The target is cytochrome c-551 from Pseudomonadota.

Target sequence: MNKAMAVLLAAGLLAQAPAFASSAEDLFKAKACVACHTLDKKLVGPAFHDVAKKYGDQSDGVAHVMHSIRKGSQGVWGAMPMPPNAVSEDEAKTLAEWIVTLK

Starting minibinder: SEAERRELLAILKVFLKDLGELLRAHPDSPEIQAFKQDSRKDFGAFFAREGGVDREEFTRLHSRHRKRLAELKRKNQ

The two are predicted to dock like this:
């Protein structure tokens, strides 16, 4: 009886993981990040793989990427600025959390 | 002013999206890679300067790079 209840709780946990990745990938397309970025190759801006390598193990890495998304950046990845993006704080957080995992 | 800088960055964003499309369509073109580097140098220098932004200078710079972008698109059809 107790082991059967534990199995049901574990099944509930598995249902949540795919929604997080899908939401961030939808934002990546909907906010036109794909126009300047790829996951594994540099385009106009850095590959997200390289962003994750730089910030993925830093305790403030998500906050730093969120700031770059919302406010823009220049100099970190070269001279070409990344212009500010029209995203909410929650959208920037969703994107940043996903990006830092892409090592 | 900060407002003017933000306005010019919004215009740059549209140009960068179009540049990205050209780069995706022709990933191995040395001529298009050279254009990316020229754009990076010119817009990088413009936006890295301290003080206010010069709208007339930006307009000339942006117009020159837009003409080159259109030429490269036509040449690589």
């Amino acid at each position: 009886m107790n082991k059967a209840m534990a199995v049901l709780l574990a099944a509930g946990l598995l249902a949540q993981a795919p929604a997080f990745a899908s939401s961030a990938e939808d934002l990546f397309k909907a906010k036109a990040c794909v126009a300047c970025h790829t996951l594994d190759k540099k385009l106009v801006g850095p590959a997200f793989h390289d962003v994750a390598k730089k910030y993925g193990d830093q305790s403030d890495g998500v906050a730093h990427v969120m700031h770059s998304i919302r406010k823009g950046s220049q100099g970190v990845w070269g001279a070409m600025p990344m212009p500010p993006n029209a995203v909410s704080e929650d959208e920037a957080k969703t994107l940043a959390e996903w990006i830092v995992t892409l090592k | 002013s900060e407002a003017e800088r933000r306005e010019l960055l919004a215009i740059l964003k549209v140009f960068l999206k179009d540049l990205g499309e050209l780069l995706r369509a022709h990933p191995d073109s040395p001529e298009i890679q050279a254009f990316k580097q020229d754009s990076r140098k010119d817009f990088g220098a413009f936006f890295a300067r301290e003080g206010g932004v010069d709208r007339e200078e930006f307009t000339r710079l942006h117009s020159r790079h837009r003409k080159r972008l259109a030429e490269l698109k036509r040449k690589n059809q």

All structures and binding effects here are predictions from computer-modelled interfaces, not measurements.

The first trial is L23M, in the binder's first helix, where Leu23 rests against the target's Leu43. Should we worry about this mutation or welcome it? Worry, since binding is predicted to worsen. No reliable bound arrangement emerges, but branched leucine may fit its neighbour better than flexible methionine does. The starting design remains the baseline, the best so far, on which each new mutation is made.

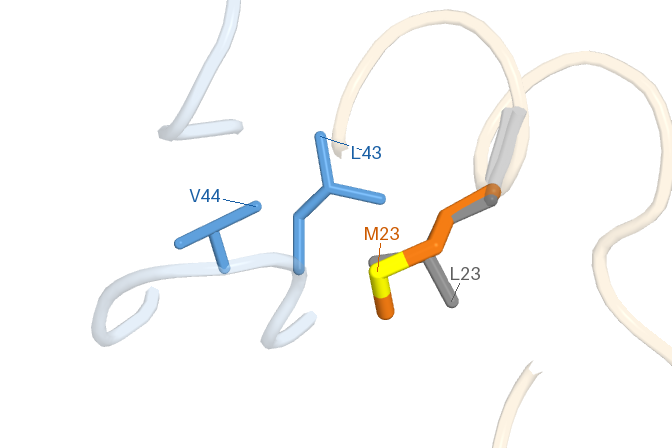
L23M is shown beside the target's Leu43 and Val44, with the old side chain gray, the new one orange and target residues blue. Each close-up shows one of several predicted models, with close polar atoms joined by dashes; only those that persist from model to model count as bonds in the text.

In the binder's second helix, Phe47 lies against the target's Pro81. Where does F47L stand relative to the baseline? Far behind it in predicted binding, with no dependable placement on the target. Aromatic rings stack well on proline, and leucine probably cannot replace that broad, flat face.

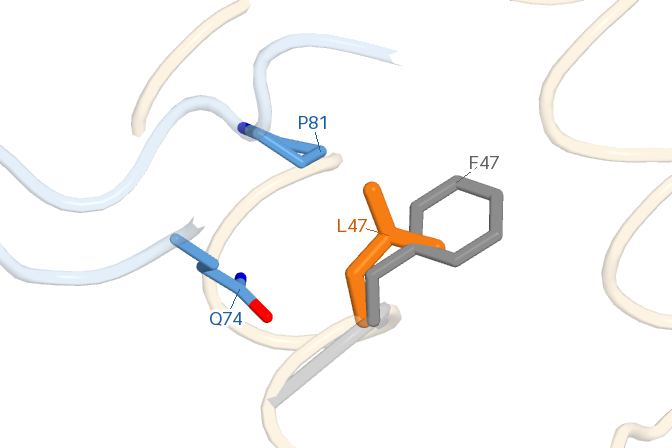
F47L is laid onto the earlier design's pose, near the target's Gln74 and Pro81.

Lys13, in the binder's first helix, lies along the target's Pro83 and hydrogen-bonds to its Asn85. Does K13I strengthen, weaken or preserve binding? It weakens it greatly, by this estimate. The new contacts are uncertain, but isoleucine has neither lysine's reach nor its polar tip, so losing the hydrogen bond is a likely cost.

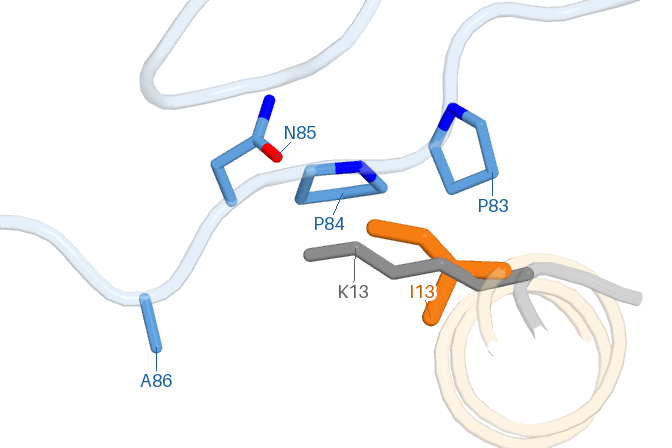
K13I appears with the target's Pro83, Pro84, Asn85 and Ala86.

L19V shortens a side chain in the binder's first helix that only grazes the target's Val44. Is predicted binding up, down or flat? Sharply down, and the binder finds no convincing position. So faint a contact hardly explains the loss. Valine is less at home in a helix and may disturb the binder's own packing.

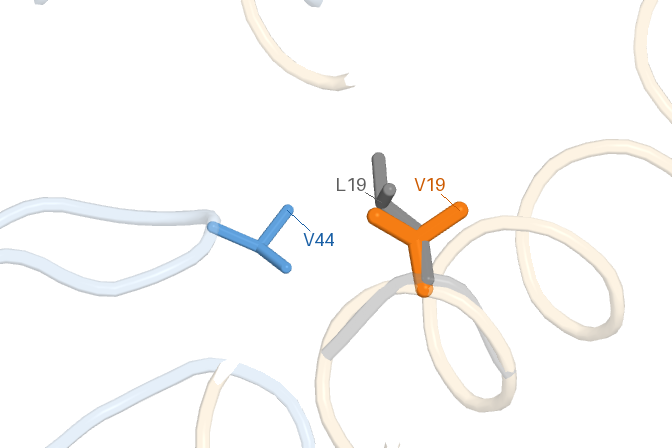
L19V is shown with the target's Val44.

Next along that helix, Gly20 sits just within reach of the target's Ala35, Leu43 and Val44. What should we expect G20Y to do to binding? Probably weaken it a great deal. There is no trustworthy model of this complex, but a bulky ring plausibly has no room where glycine lets the helix come close.

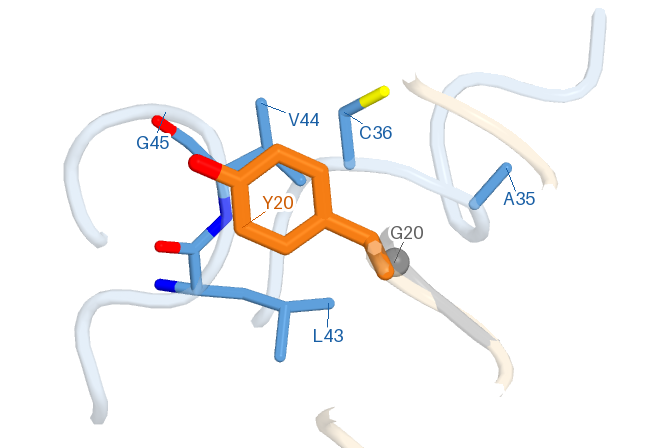
G20Y is overlaid on the earlier design's pose, among the target's Ala35, Cys36, Leu43, Val44 and Gly45.

The binder's Ala48, in the second helix, brushes the target's Gln74. Is A48Y an upgrade? No, it is predicted to be a major downgrade. The bound geometry is unclear, though tyrosine may be too large to fit beside this target loop.

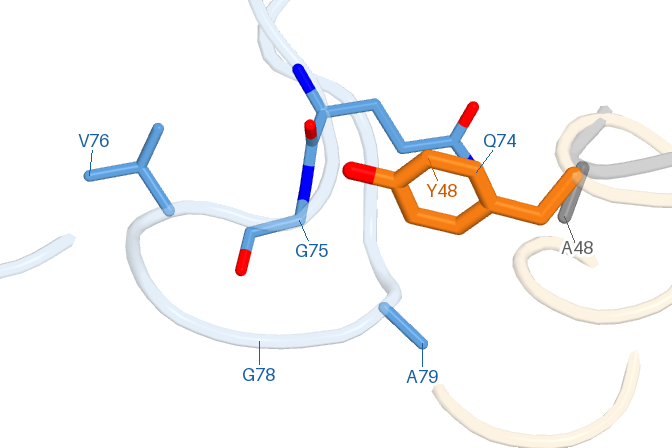
A48Y is laid onto the earlier design's pose, beside the target's Gln74, Gly75, Val76, Gly78 and Ala79.

Arg24, in the binder's first helix, hydrogen-bonds to the target backbone at Val34 and His37 and leans on the target's Val34 and Leu43. Is R24V cause for concern or for hope? Concern, as predicted binding falls and the binder's placement becomes uncertain. Valine's short side chain cannot donate hydrogen bonds, which probably accounts for some of the loss.

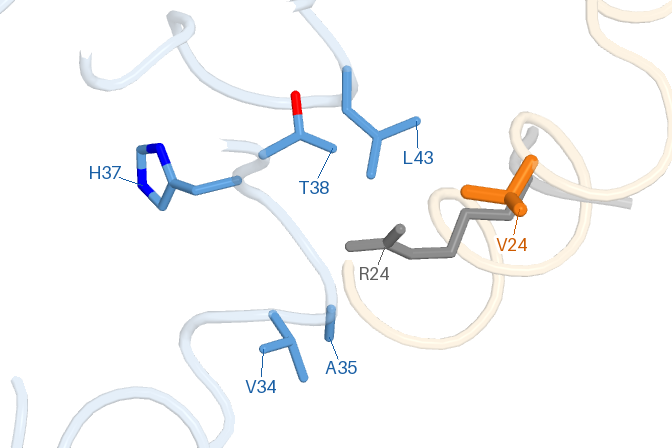
R24V appears with the target's Val34, Ala35, His37, Thr38 and Leu43.

Also in the binder's first helix, Lys17 touches the target's Ala35. How does K17I compare with the baseline? It comes out ahead in predicted binding. Ile17 keeps the same contact, and a nonpolar side chain likely suits alanine's methyl group better than a charged one does. K17I joins the baseline.

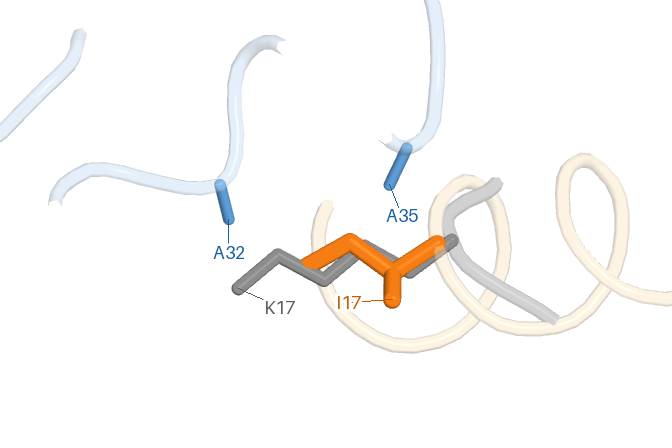
K17I is shown beside the target's Ala32 and Ala35.

In the binder's second helix, the backbone of Gly44 hydrogen-bonds to the target's Gln74. Would G44L tighten binding, loosen it or leave it alone? Loosen it severely, according to the prediction, which leaves the complex poorly defined. A side chain here probably blocks the close approach that the hydrogen bond needs.

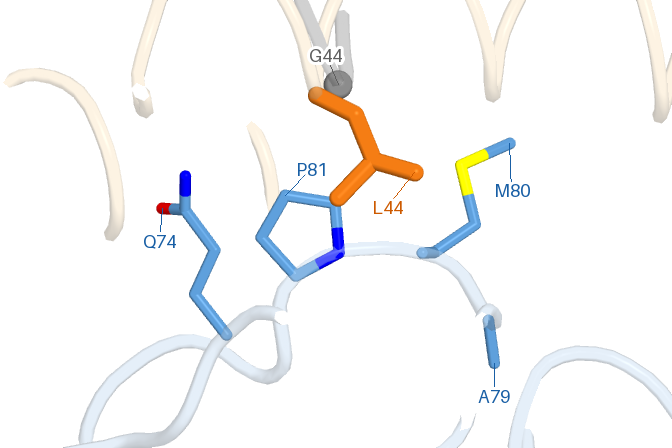
G44L appears with the target's Gln74, Ala79, Met80 and Pro81.

R40E reverses a charge in the binder's second helix, where Arg40 rests on the target's Met80 and lies near its positively charged Lys42. Does modelled binding rise, fall or hold? It rises. Glu40 nestles against the target's Ala79 and Met80 and hydrogen-bonds to the backbone of both. Those bonds and the relief of charge repulsion probably outweigh losses at the binder's Arg24, which gives up its packing against the target's Val34 and its bond to His37. R40E is carried forward with K17I.

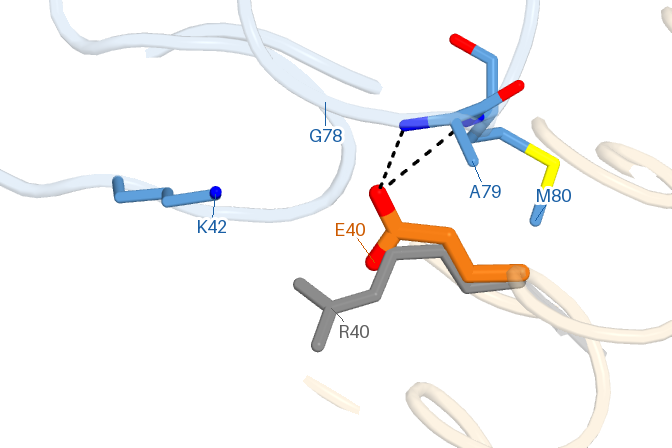
R40E is shown with the target's Lys42, Gly78, Ala79 and Met80.

In this baseline, the binder's Leu19 sits against the target's Val44. What, if anything, is L19M expected to do to binding? Probably next to nothing, so the baseline keeps leucine. Met19 holds the same contact. Leucine and methionine are both longer than valine and better suited to helices, which may be why either serves here.

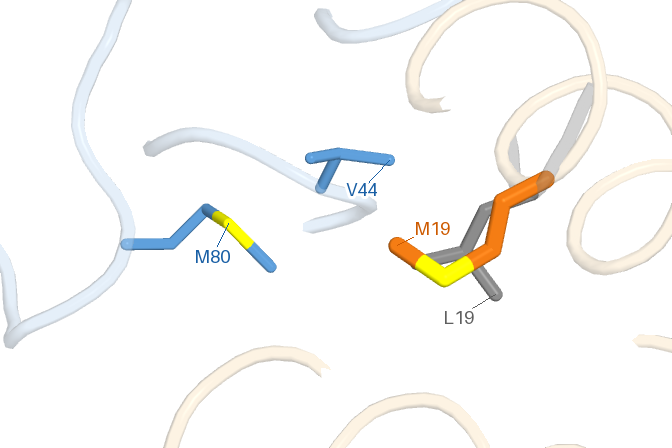
L19M appears beside the target's Val44 and Met80.

Early in the binder's first helix, Arg5 makes only glancing contact with the target's Gln74. Is R5M a step up? More of a step sideways in predicted binding, and it is not kept. Met5 has no consistent contact with the target, suggesting that this position contributes little to the interface.

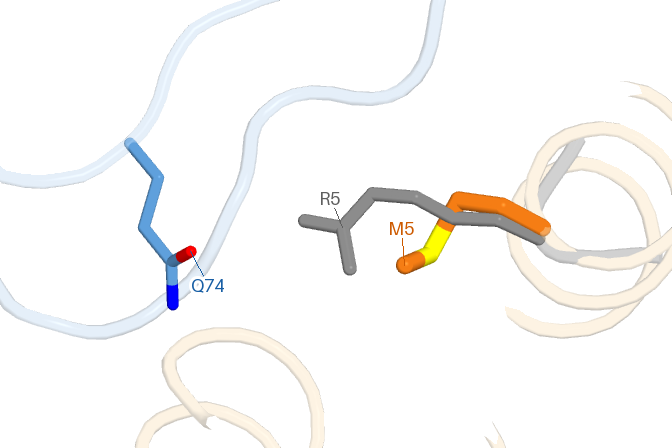
R5M is shown with the target's Gln74.

Ser39, in the binder's second helix, skims the target's Met80. Should S39E make us uneasy or optimistic? Uneasy, because binding is predicted to weaken. Glu39 still hardly reaches Met80, and although the binder's Phe43 now settles against that residue, Glu40 loses its hydrogen bonds to the target backbone. Adjacent negative charges may push Glu40 out of position.

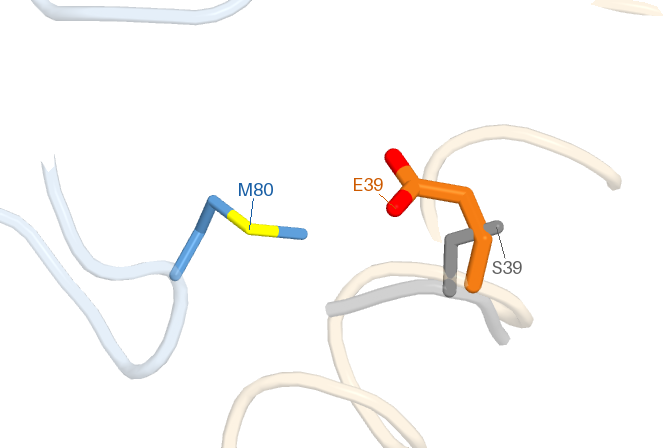
S39E appears next to the target's Met80.

G44A adds a methyl group to the binder glycine whose backbone bonds to the target's Gln74. Where does this variant land against the baseline? Far behind, the prediction says, with no credible docking. Since alanine and leucine both fare badly, there seems to be no room for even a small side chain.

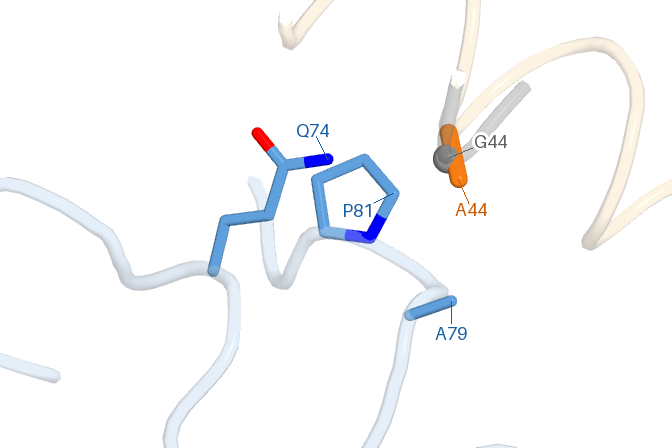
G44A is shown with the target's Gln74, Ala79 and Pro81.

Glu21, in the binder's first helix, has only a faint contact with the target's Ala35. What is the best estimate for binding after E21Y: stronger, weaker or unchanged? Stronger, as computed. Tyr21 presses against Ala35, probably covering this nonpolar spot better than glutamate can. The binder's Arg24 also regains its packing against the target's Val34 and its bond to the His37 backbone, while the binder's Leu16 loses contact with the target's Val44. E21Y enters the baseline.

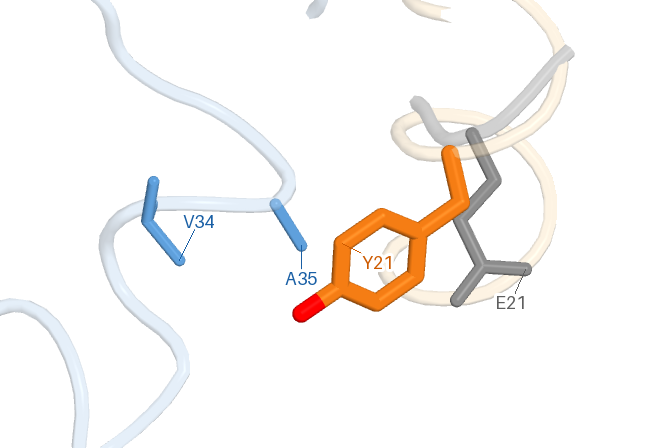
E21Y appears beside the target's Val34 and Ala35.

In the binder's second helix, Lys36 hydrogen-bonds to the backbone of the target's Leu43. Does K36L send predicted binding up, down or nowhere? Up. Leu36 trades that bond for contact with the target's Val44, which the binder's Leu19 no longer presses against. Burying nonpolar surface may be worth more here than the lysine's hydrogen bond. K36L is kept.

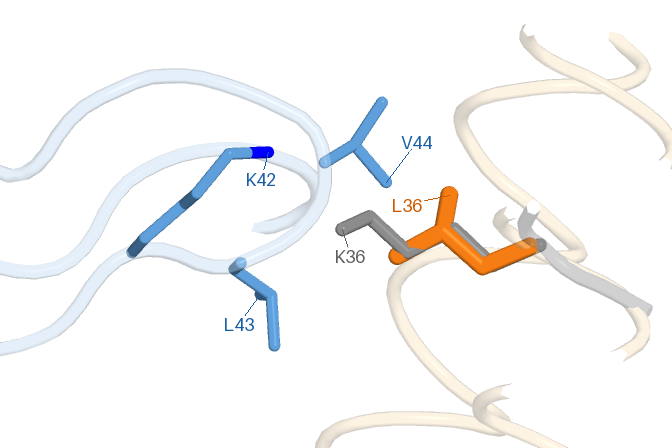
K36L is shown with the target's Lys42, Leu43 and Val44.

The best design overall is K17I+E21Y+K36L+R40E. It is predicted to bind far better than the start, and its interface is modelled with confidence.

Final sequence: SEAERRELLAILKVFLIDLGYLLRAHPDSPEIQAFLQDSEKDFGAFFAREGGVDREEFTRLHSRHRKRLAELKRKNQ

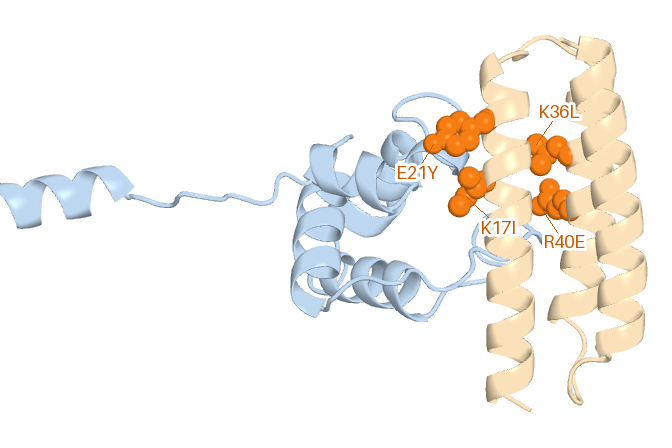
The whole final complex is shown with the target pale blue, the binder pale orange and the side chains that differ from the start as orange spheres.

For this target, the predictions favor a binder that covers the loop from Met80 to Pro84 with largely nonpolar contacts. The binder's Leu9, Leu12 and Leu16 supply these, together with an aromatic ring at position 47 against the target's Pro81. They also favor hydrophobic or aromatic side chains around two other patches: the binder's Ile17 meets the target's Ala32 and Ala35, with Tyr21 joining it on Ala35, while the binder's Leu23 and Leu36 meet the target's Leu43 and Val44, respectively.

The favored polar residues have specific partners. The binder's Lys13 reaches the target's Asn85, its Arg24 bonds to the target backbone at Val34 and His37, and its Glu40 bonds to the backbone at Ala79 and Met80, replacing a positive charge that sat near the target's Lys42.

Where the fit appears tight, the predictions favor small binder residues: glycine at 20 and 44, and alanine at 48. They argue against tyrosine at 20 or 48, even alanine at 44, valine in place of leucine or methionine at 19, and a second glutamate at 39 beside Glu40.